Designing a minibinder against a HigA family antidote protein

The target is an addiction module antidote protein of the HigA family, from Burkholderiales.

Target sequence: MITMHPGEYLQVSYMEPHGLTQKDLAASLGVSTAAVSRLLAGKSDLSPEMAVRLQLVFGRSAESWMSMQTSHSLALAKAALDPASVRPIFLGEKDAA

Starting binder: EDEEEEVREIIRAFLRELAKIKIEAKKKGGDGKDEVREEFKKAFNEFYQLPKHFGQAQDLLMQLLNQFIDD

In silico complex, binder last:
């Protein structure tokens, strides 16, 4: 599954068009430049706290940021999981078994 | 994997064009929706040439378009 890490979305859709530096973003978010660097590189997950900070800085809802992170994380988990390692339990549905 | 990276580049280009449209529309007092629709069609047509990832690319493109419109 192809997804986009929210850090890449932030880089392409907010940082580049407005000429924002990582230092500018870190100062606005109230976090270290190292934390911003990891987020933009896709090397850290976007936390709920960061999502709220981004809402306050840019106006886009924290829920939107979390949805993007969730889609990315699920795509990675689905790609990594061997489906044969788990067994379904059918609760109230008989025709798939 | 080379096809997956091509899809990612198309997505990045799409997002860059959307950002330009939003900035220019703000200057002109418009909303840029016709231009967004044309950029979406362009990106979609490029994905048609990459059938291995077409469905995944379409889903991501729609997600990003909806997020752009809903802000």
């Amino acid at each position: 599954m192809i997804t986009m890490h929210p850090g890449e979305y932030l880089q392409v859709s907010y940082m580049e068009p407005h000429g924002l530096t990582q230092k500018d973003l870190a100062a606005s978010l109230g976090v270290s430049t190292a934390a911003v660097s990891r987020l933009l590189a896709g090397k850290s997950d976007l936390s709920p706290e960061m999502a709220v900070r981004l809402q306050l800085v840019f106006g886009r809802s924290a829920e939107s940021w979390m949805s993007m992170q969730t889609s990315h994380s699920l795509a990675l988990a689905k790609a990594a999981l061997d489906p044969a390692s788990v067994r379904p339990i059918f609760l109230g549905e008989k025709d798939a078994a | 994997e080379d096809e997956e990276e091509e899809v990612r580049e198309i997505i990045r280009a799409f997002l860059r064009e959307l950002a330009k449209i939003k900035i220019e529309a703000k200057k002109k007092g418009g909303d840029g929706k016709d231009e967004v629709r044309e950029e979406f069609k362009k990106a979609f047509n490029e994905f048609y040439q990459l059938p291995k990832h077409f469905g995944q690319a379409q889903d991501l493109l729609m997600q990003l378009l909806n997020q752009f419109i809903d802000d």

All structures and changes in binding described here are computed predictions, not measurements.

1. Could A19L with Q67M cost the binder some of its grip on the target? Result: Yes, the predicted grip loosens. In the starting binder, A19 on helix 1 rests against target P17, while Q67 on helix 3 touches target M68 and makes a backbone hydrogen bond with target R60. The candidate cannot be placed reliably on the target, and neither replacement can be blamed alone. The starting design remains the running best.

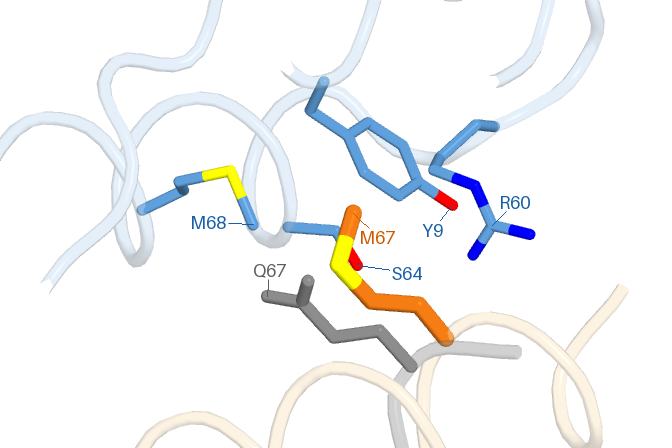
Q67M is shown near target Y9, R60, S64 and M68, with the old side chain gray, the new one orange and the target's residues blue. These views use one predicted model apiece and draw its polar contacts as dashes; the description keeps to bonds found in a majority of the models.

2. Assuming a candidate with Q56S and D59K were built, would it beat the running best at binding the target? Result: Most likely, yes, by the prediction. On helix 3, the smaller S56 keeps the glutamine's contact with target I2 and its hydrogen bond to that residue's backbone. K59 grazes target M1, whereas D59 has no steady partner. Binder L60 also gains target M4, while binder I23 loses target P17. The credit cannot be divided, and both replacements are carried forward.

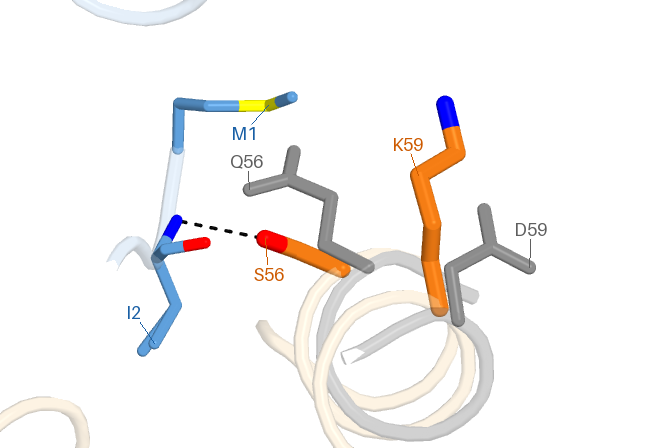
Q56S and D59K are shown with target M1 and I2.

3. Would R8S make the binder better? Result: Probably not; predicted binding looks far worse. R8 on helix 1 hydrogen-bonds to the backbone of target T3, while serine makes no lasting contact, probably because it is too short to reach. A contact gained between binder Q67 and target M68 does not compensate, and R8 stays.

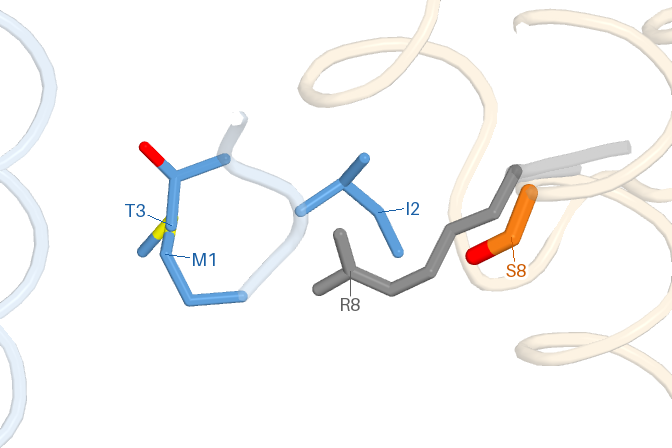
R8S is shown with target M1, I2 and T3.

4. Does L60A weaken or strengthen the binder's grip on the target? Result: It weakens the predicted grip greatly. L60 on helix 3 lies across target I2, T3 and M4, and with alanine no dependable bound arrangement emerges. This stretch of the target seems to need a sizeable nonpolar side chain to cover it, so L60 stays.

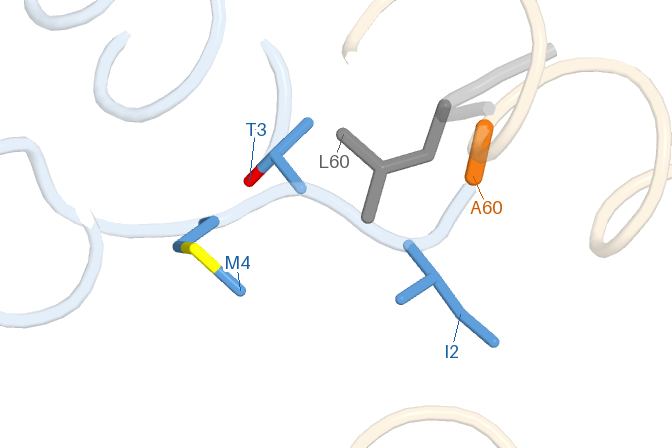
L60A is shown with target I2, T3 and M4.

5. Is S56F likely to be harmful to binding? Result: Yes, it is predicted to be very harmful. Phenylalanine still touches target I2, but the hydrogen bond to that residue's backbone disappears, and binder H53 loses I2 as well. New contacts elsewhere, with target E8, Y9 and P17, do not rescue the candidate. Position 56 appears to suit a polar side chain better than a bulky ring, and S56 stays.

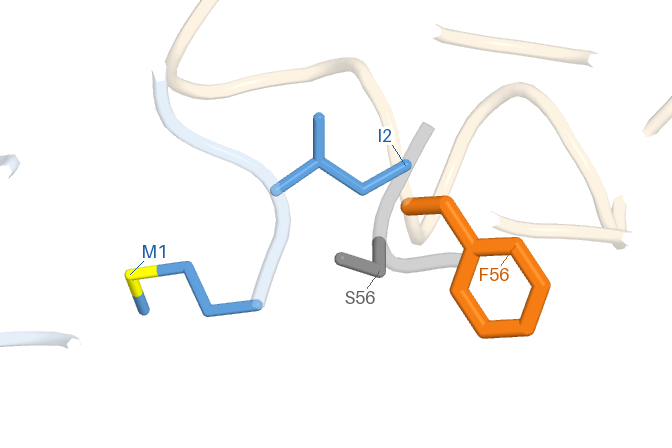
S56F is shown with target M1 and I2.

6. Could Q67L cost the binder some of its grip? Result: No, the predicted grip tightens. This helix 3 position gives up a hydrogen bond to target S67, keeps its backbone bond with target R60, and now nestles against target Y9 and M68. Leucine plausibly suits that aromatic and nonpolar patch better than an amide does. The earlier methionine, also nonpolar, comes paired with A19L and so is no clean comparison. Q67L joins the running best.

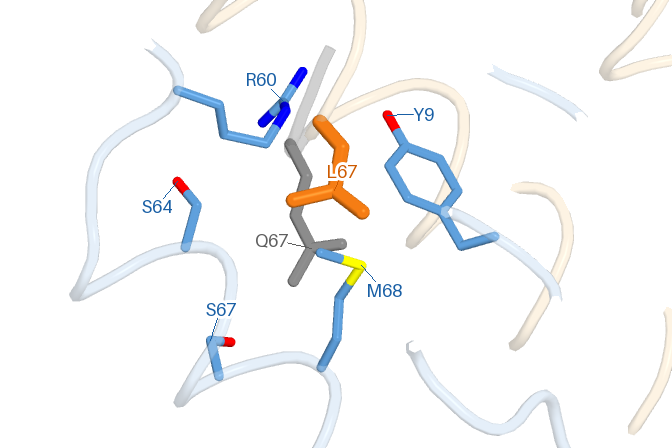
Q67L is shown with target Y9, R60, S64, S67 and M68.

7. Assuming the F54S candidate were built, would it beat the running best? Result: Probably not; it is predicted to fall far short. Position 54 lies in a binder loop, where neither phenylalanine nor serine holds a steady contact with the target. The contacts do not explain the drop, and the running best is unchanged.

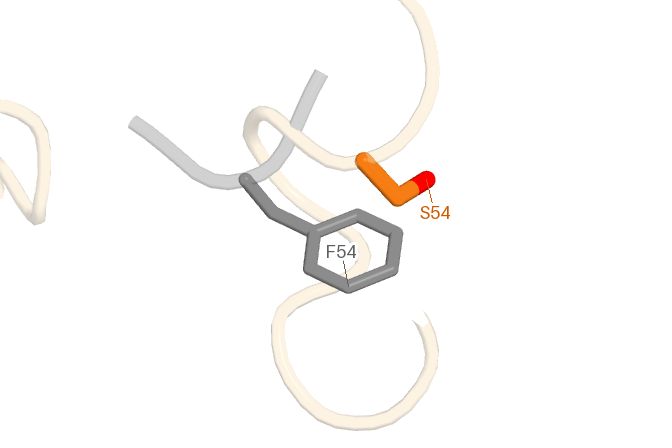
F54S is shown, with no target residue close enough to be drawn.

8. Would F68A with D70N make the binder better? Result: Probably, yes; predicted binding improves. Both positions lie near the end of helix 3. F68 only brushes target R60, and A68, D70 and N70 have no steady target partner. The pair removes a large ring and a negative charge, but the contacts reveal neither why this helps nor which replacement matters. Both are carried forward.

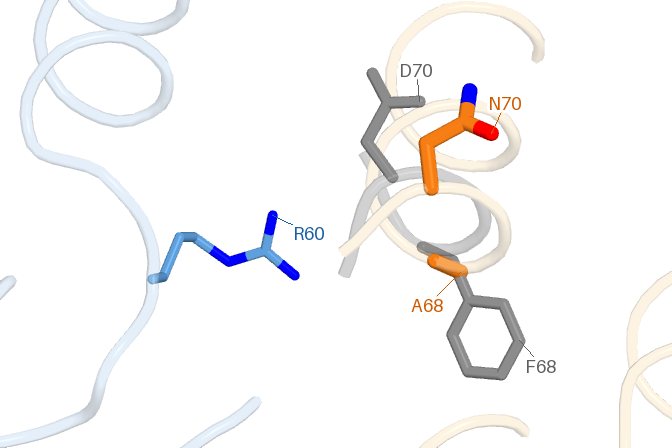
F68A and D70N are shown with target R60.

9. Does E4Q weaken or strengthen the grip? Result: Neither; the predicted grip is essentially unchanged. Glutamate and glutamine both lean on target I2 from helix 1, although binder L60 loses its own contact with I2 in the candidate. The two side chains have similar shapes, which suggests that the charge matters little here. The running best keeps E4.

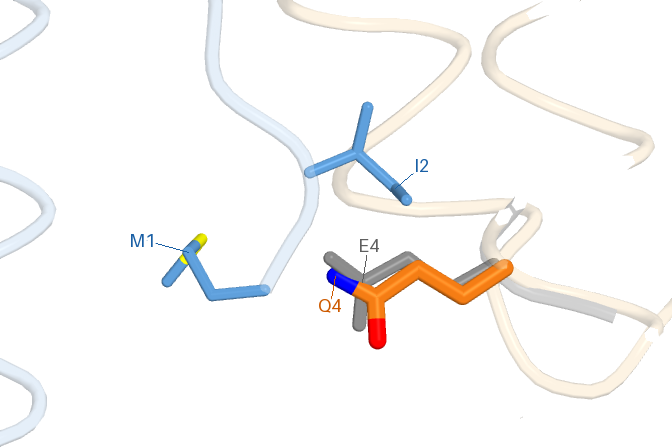
E4Q is shown with target M1 and I2.

10. Is V7F likely to be harmful to binding? Result: Yes, the predicted harm is large. Either side chain reaches target I2 from helix 1. With phenylalanine, however, binder S56 loses its hydrogen bond to the I2 backbone, and binder L60 loses contact with I2. The larger ring may crowd this end of the target out of position. V7 stays.

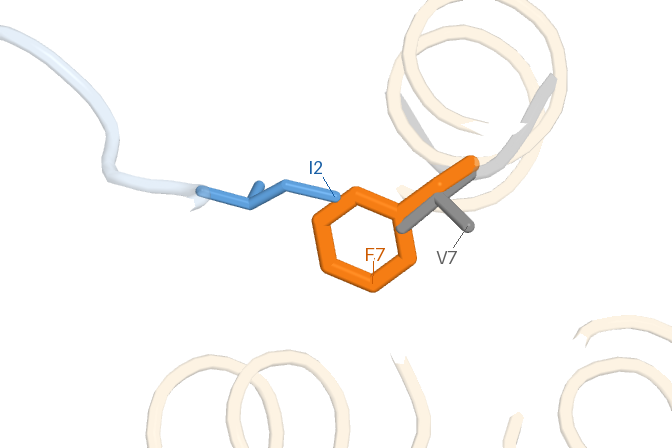
V7F is shown with target I2.

11. Could H53D cost the binder some of its grip? Result: No, the predicted grip stays about as before. H53 touches target I2 from a binder loop, and aspartate does not. Binder A57 picks up I2, while binder S56 loses target M1 and binder L60 loses I2. With several residues surrounding I2, the histidine contact seems dispensable. The replacement is not adopted.

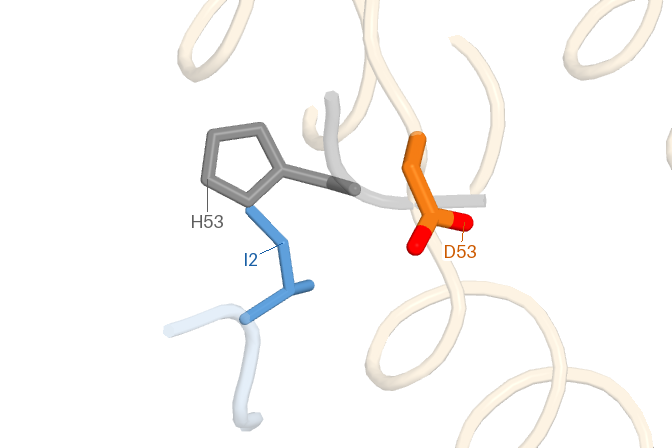
H53D is shown with target I2.

12. Assuming the L15K candidate were built, would it beat the running best? Result: Probably not; it is expected to bind far more weakly. L15 on helix 1 sits against a hydrophobic patch formed by target M4, Y9 and V12. The lysine candidate has no trustworthy placement, probably because burying a charge in that patch is costly. L15 stays.

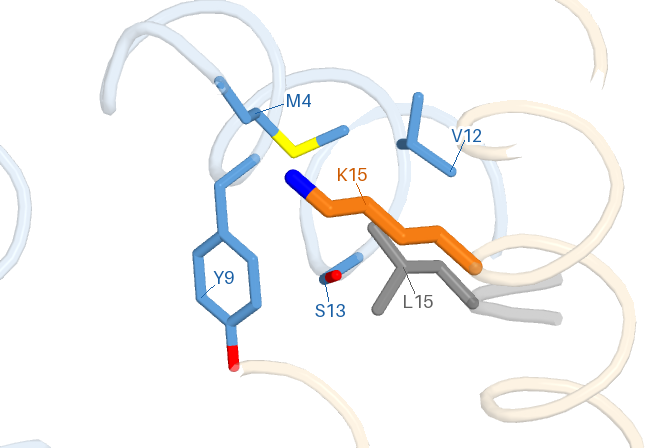
L15K is shown laid onto the earlier design's pose, with target M4, Y9, V12 and S13.

13. Would R12E make the binder better? Result: Probably not; the prediction is far worse. R12 on helix 1 forms a salt bridge with target E8 and lies against target V12. With glutamate, how the binder would sit becomes uncertain. Reversing the charge likely turns attraction to E8 into repulsion, and R12 stays.

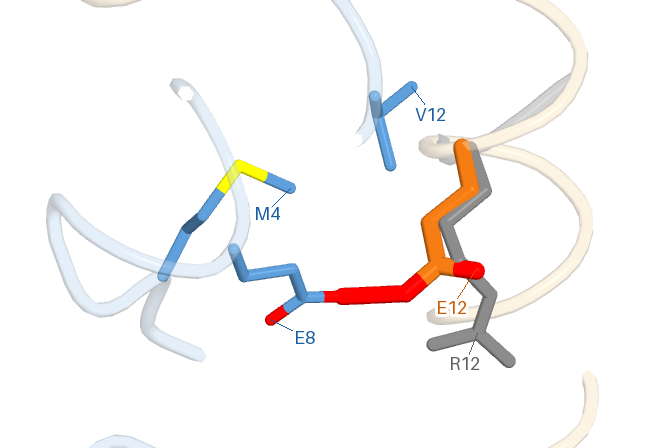
R12E is shown with target M4, E8 and V12.

14. Does R8L weaken or strengthen the grip? Result: Neither; the modelled grip is about the same. Leucine gives up the hydrogen bond to the target T3 backbone and only skims target I2 and T3. Binder S56 and L60 also lose target M1 and I2, respectively. Set beside R8S, this suggests that the hydrogen bond is optional if the side chain is large enough to reach the target. The running best keeps R8.

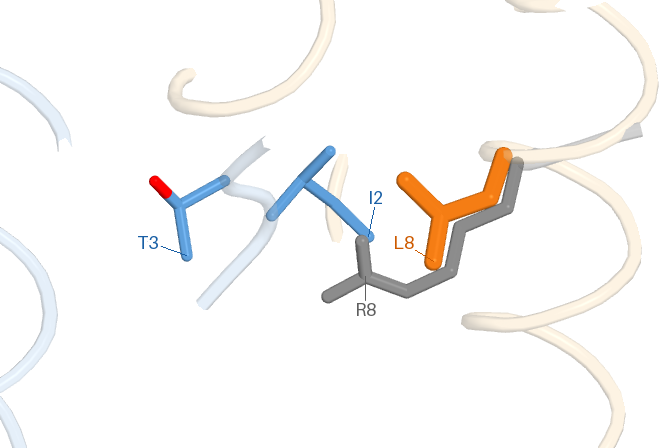
R8L is shown with target I2 and T3.

15. Is R12M with L60M likely to be harmful to binding? Result: Yes, it is predicted to be very harmful. Binder M12 touches target E8 and V12 but cannot form the salt bridge, while binder M60 covers target I2, T3 and M4 as leucine does. Binder S56 loses both its packing and its hydrogen bond with I2, though binder E4 gains a bond to the target M1 backbone. The missing charge pair is a plausible cause, but neither replacement is tested alone. Both are dropped.

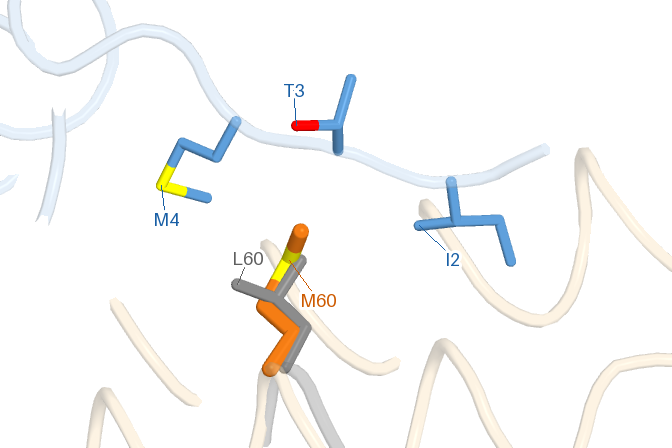
L60M is shown with target I2, T3 and M4.

16. Could F54S, made on the present running best, cost the binder some of its grip? Result: No, the predicted grip tightens. Unlike F54, the loop serine lightly touches target I2. Binder A57 gains contact with I2, while binder H53 and L60 lose it. The same replacement fares far worse in candidate 7, which lacks F68A and D70N, so its effect may depend on the rest of the sequence. These small contact shifts do not explain the reversal. F54S is carried forward.

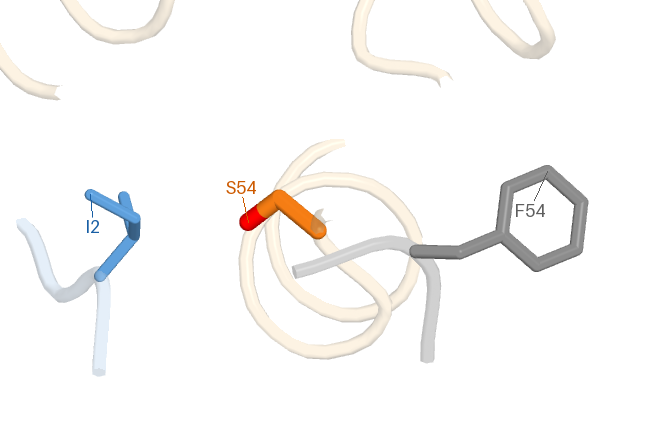
F54S is shown with target I2.

17. Assuming a candidate with V36L and L61A were built, would it beat the running best? Result: Probably not; predicted binding falls far short. Neither position 36 on helix 2 nor position 61 on helix 3 steadily touches the target, before or after. Yet binder S56 and A57 stop packing against target I2, while binder L60 regains I2 and binder L67 gains target Y9. Altered packing within the binder may shift helix 3, though the two replacements cannot be separated. Neither is kept.

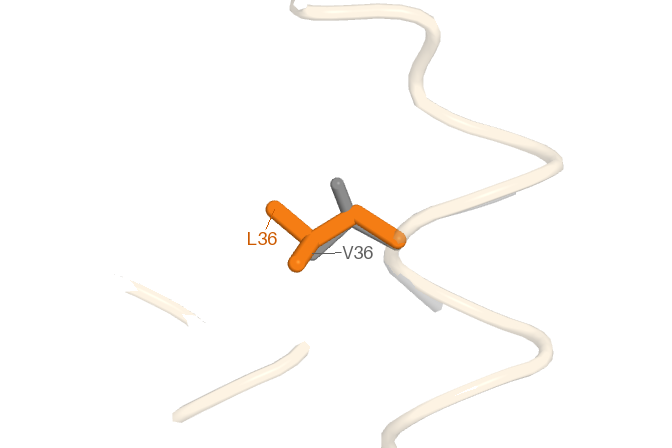
V36L is shown, with no target residue close enough to be drawn.

The overall best is candidate 16, which carries F54S, Q56S, D59K, Q67L, F68A and D70N. It is predicted to bind far better than the starting design, and its interface is modelled with confidence.

Final binder: EDEEEEVREIIRAFLRELAKIKIEAKKKGGDGKDEVREEFKKAFNEFYQLPKHSGSAQKLLMQLLNLAIND

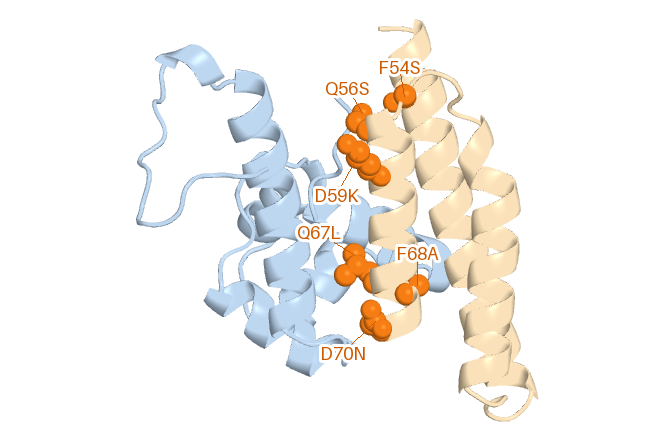
The whole final complex is shown with the target pale blue, the binder pale orange and the side chains that differ from the start as orange spheres.

The predictions favor a binder that holds the target's first four residues between helices 1 and 3. Binder E4, V7, S56 and A57 surround target I2, and binder L60 covers target T3 and M4. The preferred side chains are compact at binder position 7, small and able to hydrogen-bond at 56, and leucine at 60. Arginine or leucine serves at position 8, while positions 4 and 53 tolerate the replacements tried.

Farther along, the predictions favor leucine at binder position 15, against target M4, Y9 and V12, and at 67, against target M68, with arginine at 12 to pair with target E8. The modelled interface also includes salt bridges from binder R16 and D71 to target E16 and R60, a hydrogen bond from binder Q63 to target S71, and packing by binder A19, I23 and L64, none of them tested alone.

The predictions disfavor aromatic bulk at binder positions 7 and 56, very short side chains at 8 and 60, lysine at 15 and a negative charge at 12. They also suggest judging positions with little target contact, such as 54, in the context of the whole sequence.